# A minibinder interface on a Caldivirga THUMP domain-containing protein

The starting design is a 68-residue helical minibinder set against a THUMP domain-containing protein from Caldivirga.

Target sequence: MVNVILATTKPRNSRIAKDLEDYLIVKLGNVKVTKSRFSGLLVIETELDPTLVSRVILRSPFAGTVLFRIVPIIEHINGLNLEDLVNWVLRRINQCGDQRLLVRCRARGHGVSDSGCELELARMLKERGINVGVKSPGCLLLIECWEQGCGVLMDKIDLIKEYALINIK

Starting design: NILALLKDAPSSWSDADYAELRRLLEMGDQAKSDEDYNQEFNATSDPNSAYARFMAHFLGLEDELDDR

Modelled complex:
Amino acid sequence: MVNVILATTKPRNSRIAKDLEDYLIVKLGNVKVTKSRFSGLLVIETELDPTLVSRVILRSPFAGTVLFRIVPIIEHINGLNLEDLVNWVLRRINQCGDQRLLVRCRARGHGVSDSGCELELARMLKERGINVGVKSPGCLLLIECWEQGCGVLMDKIDLIKEYALINIK
Amino acid sequence: NILALLKDAPSSWSDADYAELRRLLEMGDQAKSDEDYNQEFNATSDPNSAYARFMAHFLGLEDELDDR
């Protein structure tokens, strides 16, 4: 299975995919960086731990200057099935402790709006007793879809800040 | 349809709040690049934004205090 990190750059930076790939190959070995069909989205493919690779990207000269978002995909999911996502979260919610869970979704053309995905998933989780909310969250559930499929990241926000570049709060 | 949920916005909201919420919802629906998606994501990440306040209201969480 190939692991994925999603990164966002300005669409006009035509050299970033190659420059990032060359950098990551030197640091980590076999890594592939491709431009997504979505303008400004880069797909980083690796056999390594996606949080390790994401941390390397976060500490690189690219982060914050040309890359404005860096998201490791922790688990791939088969399409945007909200009931399966609820069950996935229920099996792993102890990872969040008692902290409030923020639900964010980037559907990118998978048949539902980001807001619709966020609202319905948050409602379903709240109905199952999960402490979801938008104020002072301590845990993040992020759903990201691109042309190859969908993936999920869930972790305590303080930990996410150590290996990912995601604008939360 | 997320735009249909605009009818559930609190009646106490100003016309400006309502207009900002509609703008944010439509921005996400109309995004054509990942930069546009990130622009909407950043705008809706503010807990005081019309979007975040609507989401809290929609979920019945508008007045919940932070956890200690």

Binder helix 3 lies across target strands bearing Arg69, Arg104 and Arg106, with Arg108 on an adjoining loop. Binder helices 1 and 4 meet the target helix that carries Ser115, Glu118 and Leu119. All structures and changes in binding here are computed, not measured.

## Helix 3 and its neighbours

N38D replaces binder Asn38, which hydrogen-bonds to target Arg69 and rests against it. The variant is predicted to bind more tightly than the starting design. Asp38 forms a salt bridge with Arg69, so the gain probably comes from adding a complementary charge at almost the same size. N38D is carried forward in the running best.

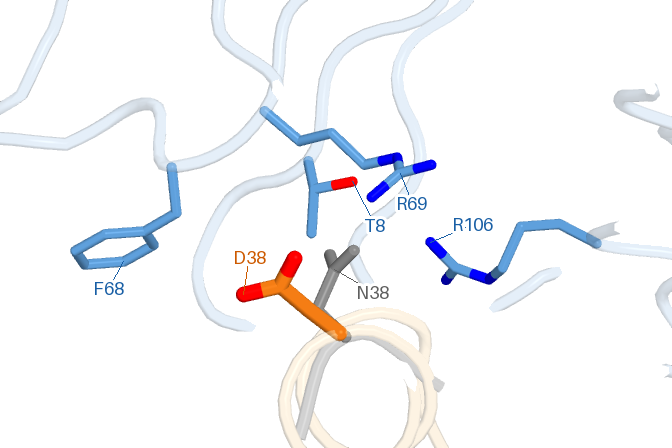
N38D beside target Arg69 and Arg106, with the old side chain gray, the new one orange and target residues blue. These views use one predicted model apiece and draw its polar contacts as dashes; some don't hold up in repeat predictions, and the text doesn't count them.

Y51H changes binder Tyr51 on helix 4, which touches target Ser115 and hydrogen-bonds to Glu118. When it is introduced, the modelled complex is about as tight as the running best. His51 hydrogen-bonds to target Ser115 instead, and one polar contact may compensate for the other. Tyr51 stays.

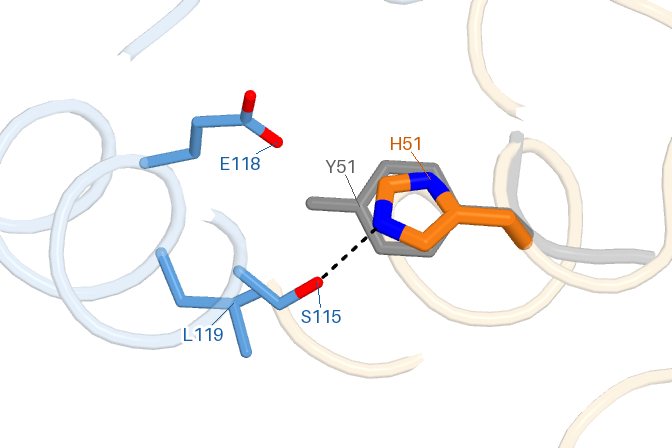
Y51H with target Ser115, Glu118 and Leu119.

E35Y replaces binder Glu35, which only grazes target Thr8, Lys10 and Pro11. Following this replacement, predicted binding is reduced. Tyr35 lies against target Lys10 and Phe68, while binder Asn42 loses its hydrogen bond to target Asn167. Accommodating the ring may shift helix 3.

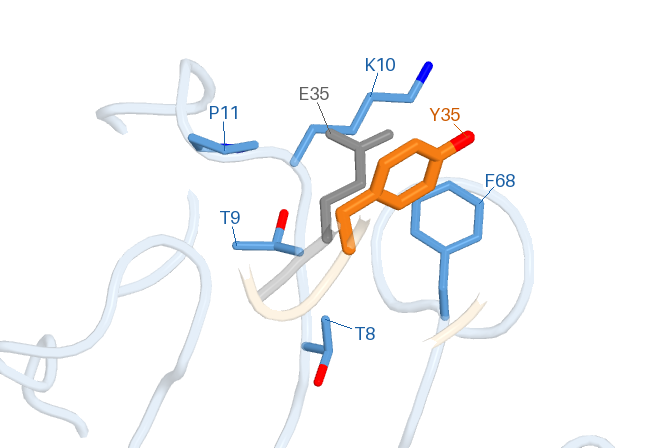
E35Y with target Lys10, Pro11 and Phe68.

D34V alters binder Asp34, which hydrogen-bonds to target Thr8, pairs backbones with Ser39, touches Gly40 and Leu41, and forms salt bridges with Arg106 and Arg108. The variant is predicted to bind far more loosely than the running best. No reliable placement of the binder emerges. Valine can supply neither the charge nor the side-chain hydrogen bond, which suggests that Asp34 is an anchor.

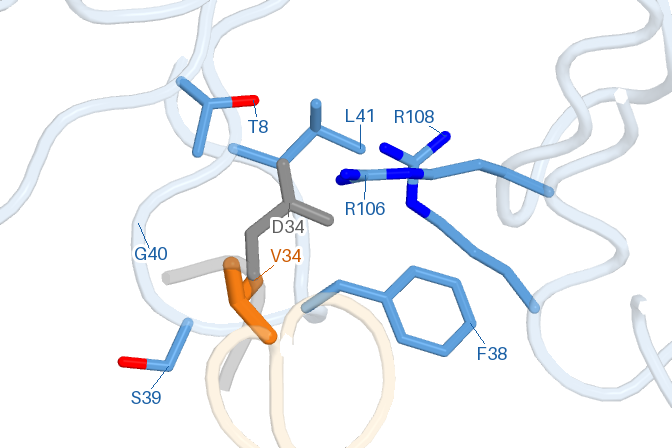
D34V with target Thr8, Ser39, Arg106 and Arg108.

F41S+T44V replaces binder Phe41, nestled among target Arg69, Arg104, Arg106, Leu142 and Ile166, and binder Thr44, which hydrogen-bonds to Arg104. When the pair is introduced, the computed complex is weaker. Both new side chains make only glancing contact, although binder Asp38 and Glu40 gain salt bridges to target Arg106 and Arg104, respectively. The lost ring packing, the lost hydrogen bond or both could be responsible.

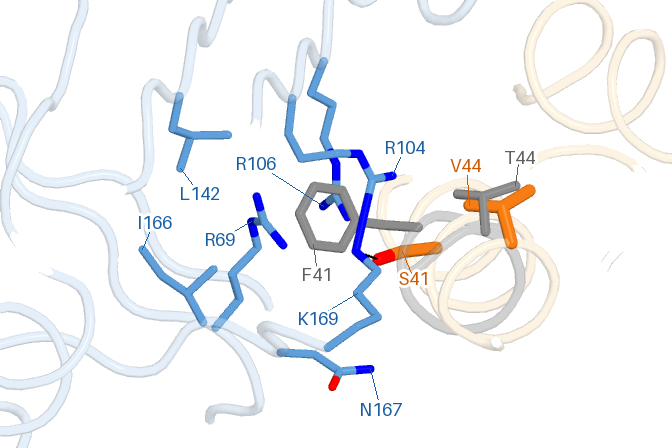
F41S+T44V with target Arg104, Arg106, Leu142 and Ile166.

## The target helix and the adjoining strands

I2S changes binder Ile2, which has no persistent target contact in the running best. Following this replacement, predicted binding is enhanced. Ser2 just brushes target Ser113 and Ser115, and binder Leu5 gains contact with Ser115. These contacts explain little, though a small polar residue may let helix 1 settle better. I2S is kept.

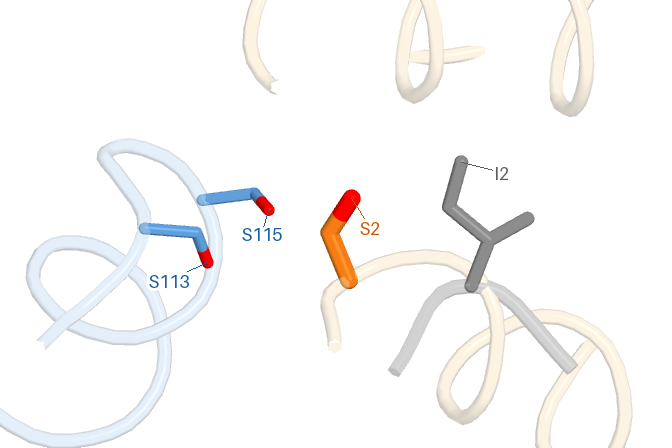
I2S with target Ser113 and Ser115.

L59Y replaces binder Leu59, which sits against target Ala122 and Arg123 and hydrogen-bonds through its backbone to Lys126. The prediction is a far looser binder than the running best. Tyr59 touches target Leu119, Ala122 and Arg123, but the Lys126 bond disappears, as does the contact of binder Leu5 with target Ser115. The larger ring may disturb how the helices fit together.

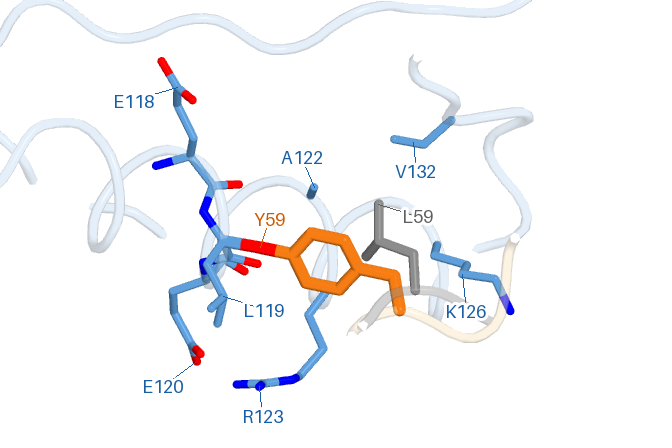
L59Y with target Leu119, Ala122, Arg123 and Lys126.

N42L changes binder Asn42, which touches and hydrogen-bonds to target Asn167. When it is introduced, the modelled complex is weaker. Leu42 rests against target Asn167 and Lys169, and binder Asp38 and Phe41 pick up contacts with Asn167. These apparently do not make up for the amide's hydrogen bond.

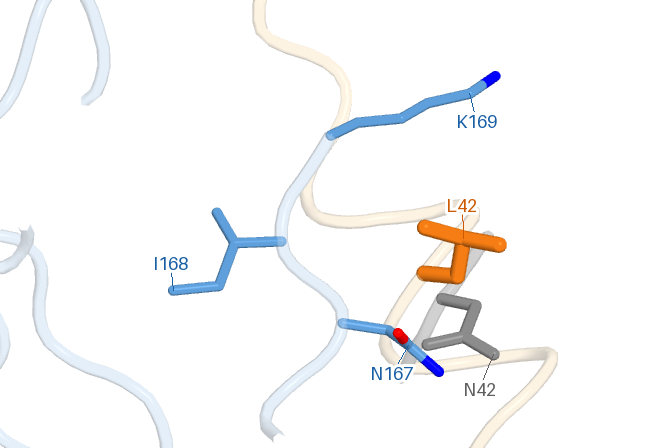
N42L with target Asn167, Ile168 and Lys169.

Y37T replaces binder Tyr37, which lies along target Arg106 and Arg108 and makes a backbone hydrogen bond to Arg106. Following this replacement, computed binding is greatly reduced. Thr37 hydrogen-bonds to Arg106, but the packing against both arginines is gone, and binder Phe41 parts from target Arg69. Despite new contacts elsewhere, a broad ring seems to matter here.

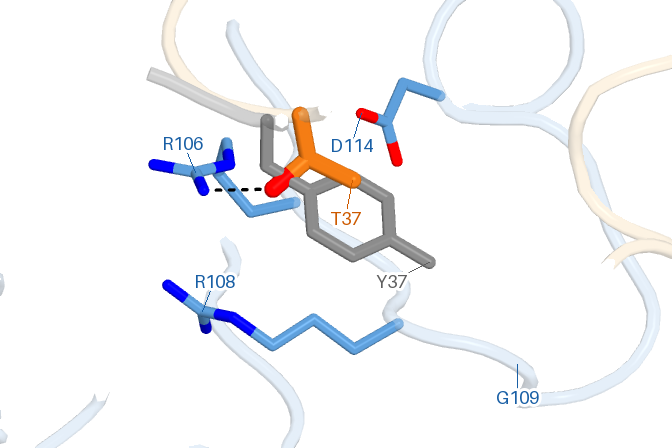
Y37T with target Arg106, Arg108 and Asp114.

L59T+L61M changes binder Leu59, at target Ala122, Arg123 and Lys126, together with binder Leu61, which leans on Lys126. The variant is expected to bind far more loosely than the running best. Thr59 keeps the backbone bond but loses the packing, and Met61 moves to target Val132 and Gly133. Read alongside L59Y, this suggests that position 59 suits leucine's size and shape, although L61M may share the cost.

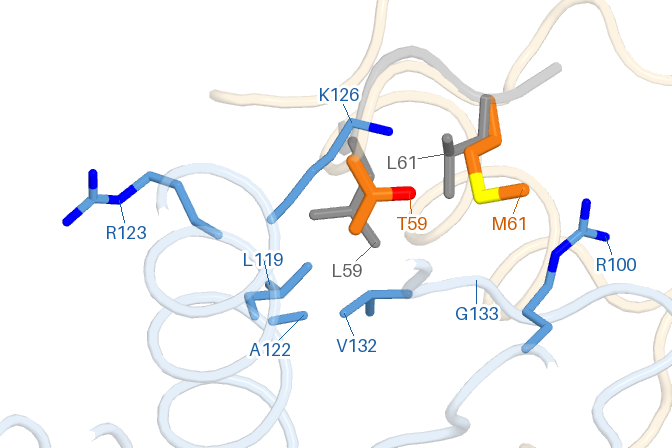
L59T+L61M with target Ala122, Arg123, Lys126, Val132 and Gly133.

L5Y+M55K replaces binder Leu5, touching target Ser115 and Leu119, and binder Met55, touching target Glu118, Leu119 and Val134. When both are introduced, the predicted complex is tighter. Tyr5 covers target Gly116 and Leu119. Lys55 keeps contact with target Leu119 and Val134 and adds a salt bridge to Glu118 and a hydrogen bond to the Val103 backbone. These gains plausibly outweigh its closeness to the positive target Arg104, but neither replacement can take sole credit. Both are carried forward.

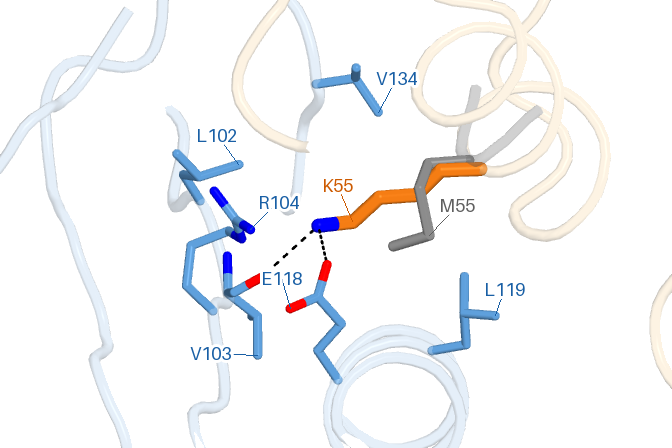
M55K with target Val103, Arg104, Glu118 and Val134.

## The central face and its rim

D34H+E64V alters binder Asp34, seated at target Thr8, Ser39 to Leu41 and Arg108, and binder Glu64, which forms a salt bridge with target Arg100 and hydrogen-bonds to the Val134 backbone. Following these replacements, predicted binding is sharply reduced. The binder's position becomes too uncertain to assign contacts. Losing Asp34 may be enough, as in D34V, so the effect of E64V is unresolved.

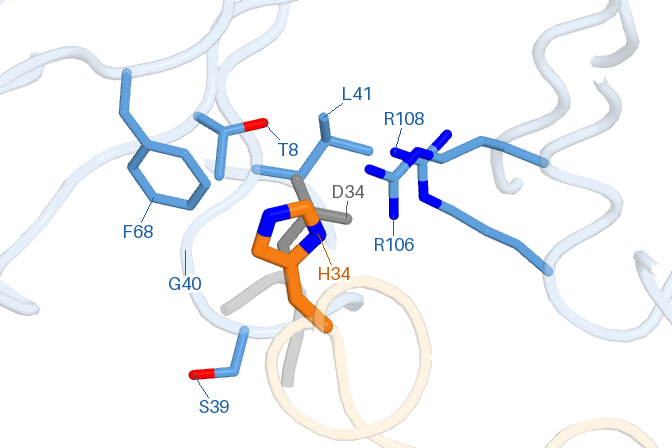
D34H with target Thr8, Ser39, Leu41 and Arg108.

L25T+S45W changes binder Leu25 on helix 2, which scarcely reaches target Ser115, and binder Ser45, which hydrogen-bonds to target Arg104. The modelled binding is far looser than that of the running best. Thr25 remains marginal, while Trp45 trades the hydrogen bond for packing against target Leu102, Arg104 and Ile168. Crowding at position 45, loss of the leucine or both could account for the drop.

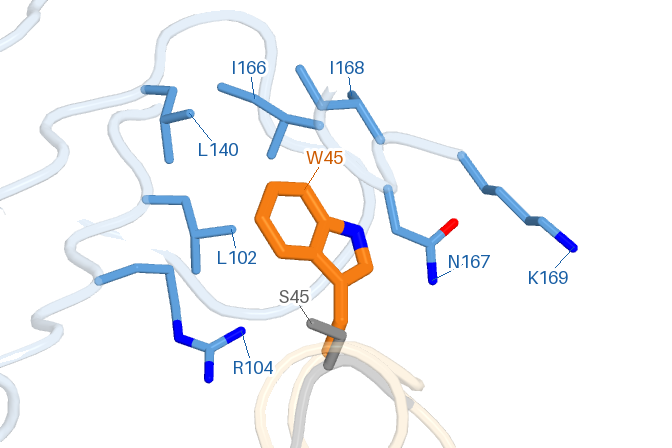
S45W with target Leu102, Arg104 and Ile168.

E35Q replaces binder Glu35, in light contact with target Thr8, Lys10, Pro11 and Ser39. When it is introduced, the predicted strength of the complex is essentially no different. Gln35 skims the same residues plus target Phe68, suggesting that charge matters less here than the bulk added by E35Y. Glu35 stays.

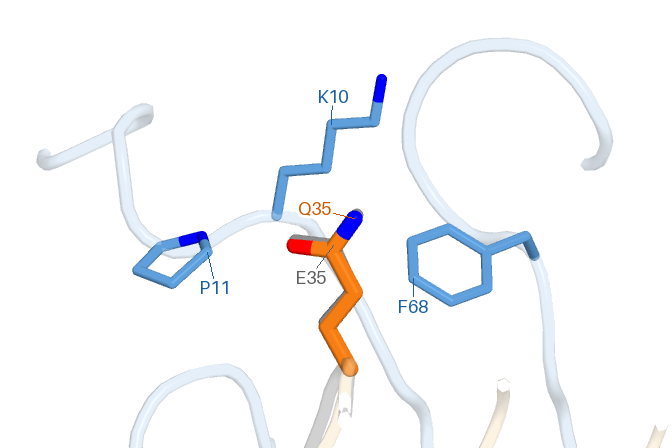
E35Q with target Lys10, Pro11 and Phe68.

E40W changes binder Glu40, which sits against the likewise negative target Asp114. Following this replacement, computed binding is enhanced. Trp40 lies against Asp114, and binder Pro47 gains contact with target Lys169. Relief of charge repulsion is a likely reason, even though binder Asp38 loses a salt bridge to target Arg106 and binder Lys55 its bond to target Val103. E40W joins the running best.

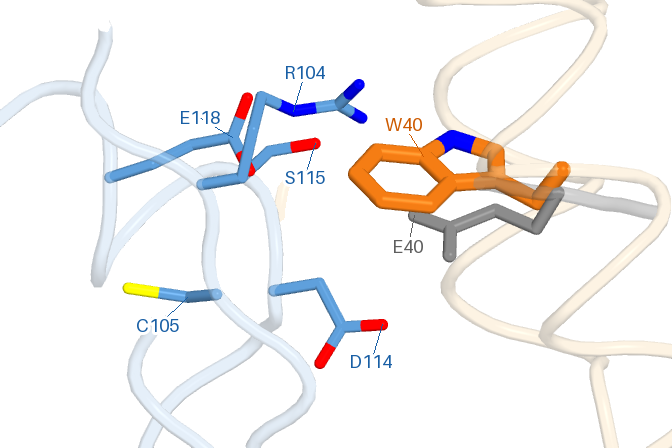
E40W with target Arg104, Asp114 and Glu118.

L25Q replaces binder Leu25, whose only contact is a faint one with target Ser115. The variant is predicted to bind far more loosely than the running best. Gln25 holds no lasting target contact, and binder Tyr5, Asp34 and Tyr37 lose contacts with target Glu120, Gly40 and Arg108, respectively. Local contacts do not explain so large a change; the leucine may support the binder's own fold, which would also fit L25T+S45W.

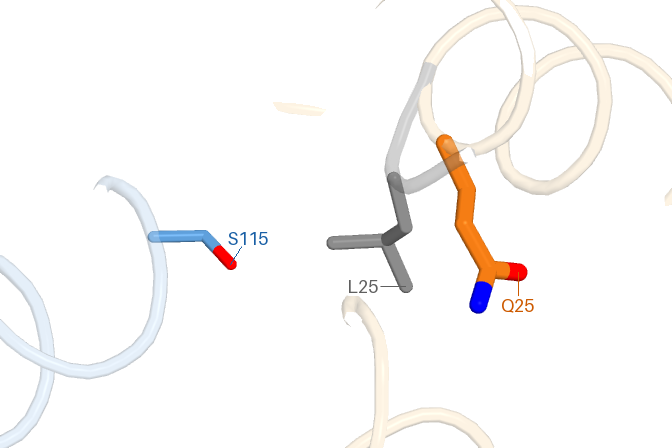
L25Q with target Ser115.

K55L changes binder Lys55, which lies near target Arg104, touches Leu119 and Val134, and forms a salt bridge with Glu118. When it is introduced, the modelled complex is much weaker. Leu55 retains target Leu119 and Val134 but loses Glu118, and binder Ser33 and Asp34 lose packing against target Ser39 to Leu41. The salt bridge appears to be worth more than any repulsion from Arg104.

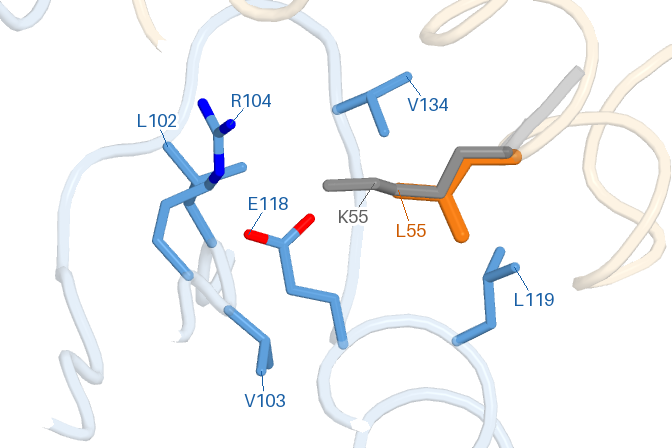
K55L with target Arg104, Glu118, Leu119 and Val134.

## The whole interface

The best design overall carries I2S+L5Y+N38D+E40W+M55K. It is predicted to bind far better than the starting design, and its interface is modelled with confidence.

Final design: NSLAYLKDAPSSWSDADYAELRRLLEMGDQAKSDEDYDQWFNATSDPNSAYARFKAHFLGLEDELDDR

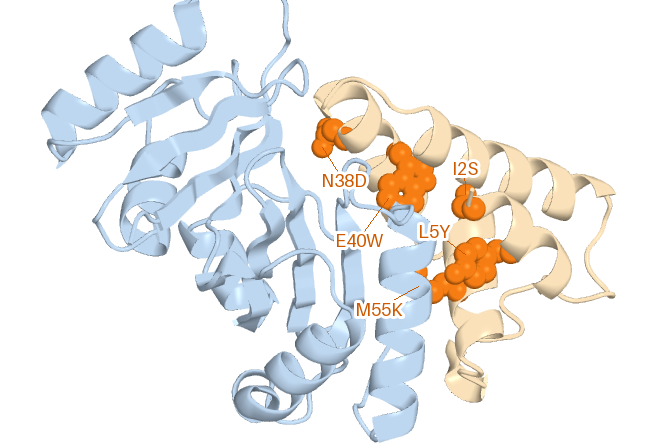
The final complex, with the target pale blue, the binder pale orange and the side chains that differ from the start as orange spheres.

On the target's arginine-rich face, the predictions favor aspartates at binder positions 34 and 38, an aromatic ring at 37 and a hydrogen-bonding amide at 42. Phenylalanine at 41 and small hydroxyl side chains at 44 and 45 also look useful, though that evidence comes from paired replacements. Beside target Asp114, neutral tryptophan is preferred to glutamate at binder position 40.

Along the target helix, they favor lysine at binder position 55 to pair with target Glu118, leucine at 59, serine at 2 and possibly tyrosine at 5. They disfavor removing binder Asp34, shrinking the rings on helix 3, placing tyrosine at 35 or 59, and making binder Leu25 polar, even though it hardly meets the target.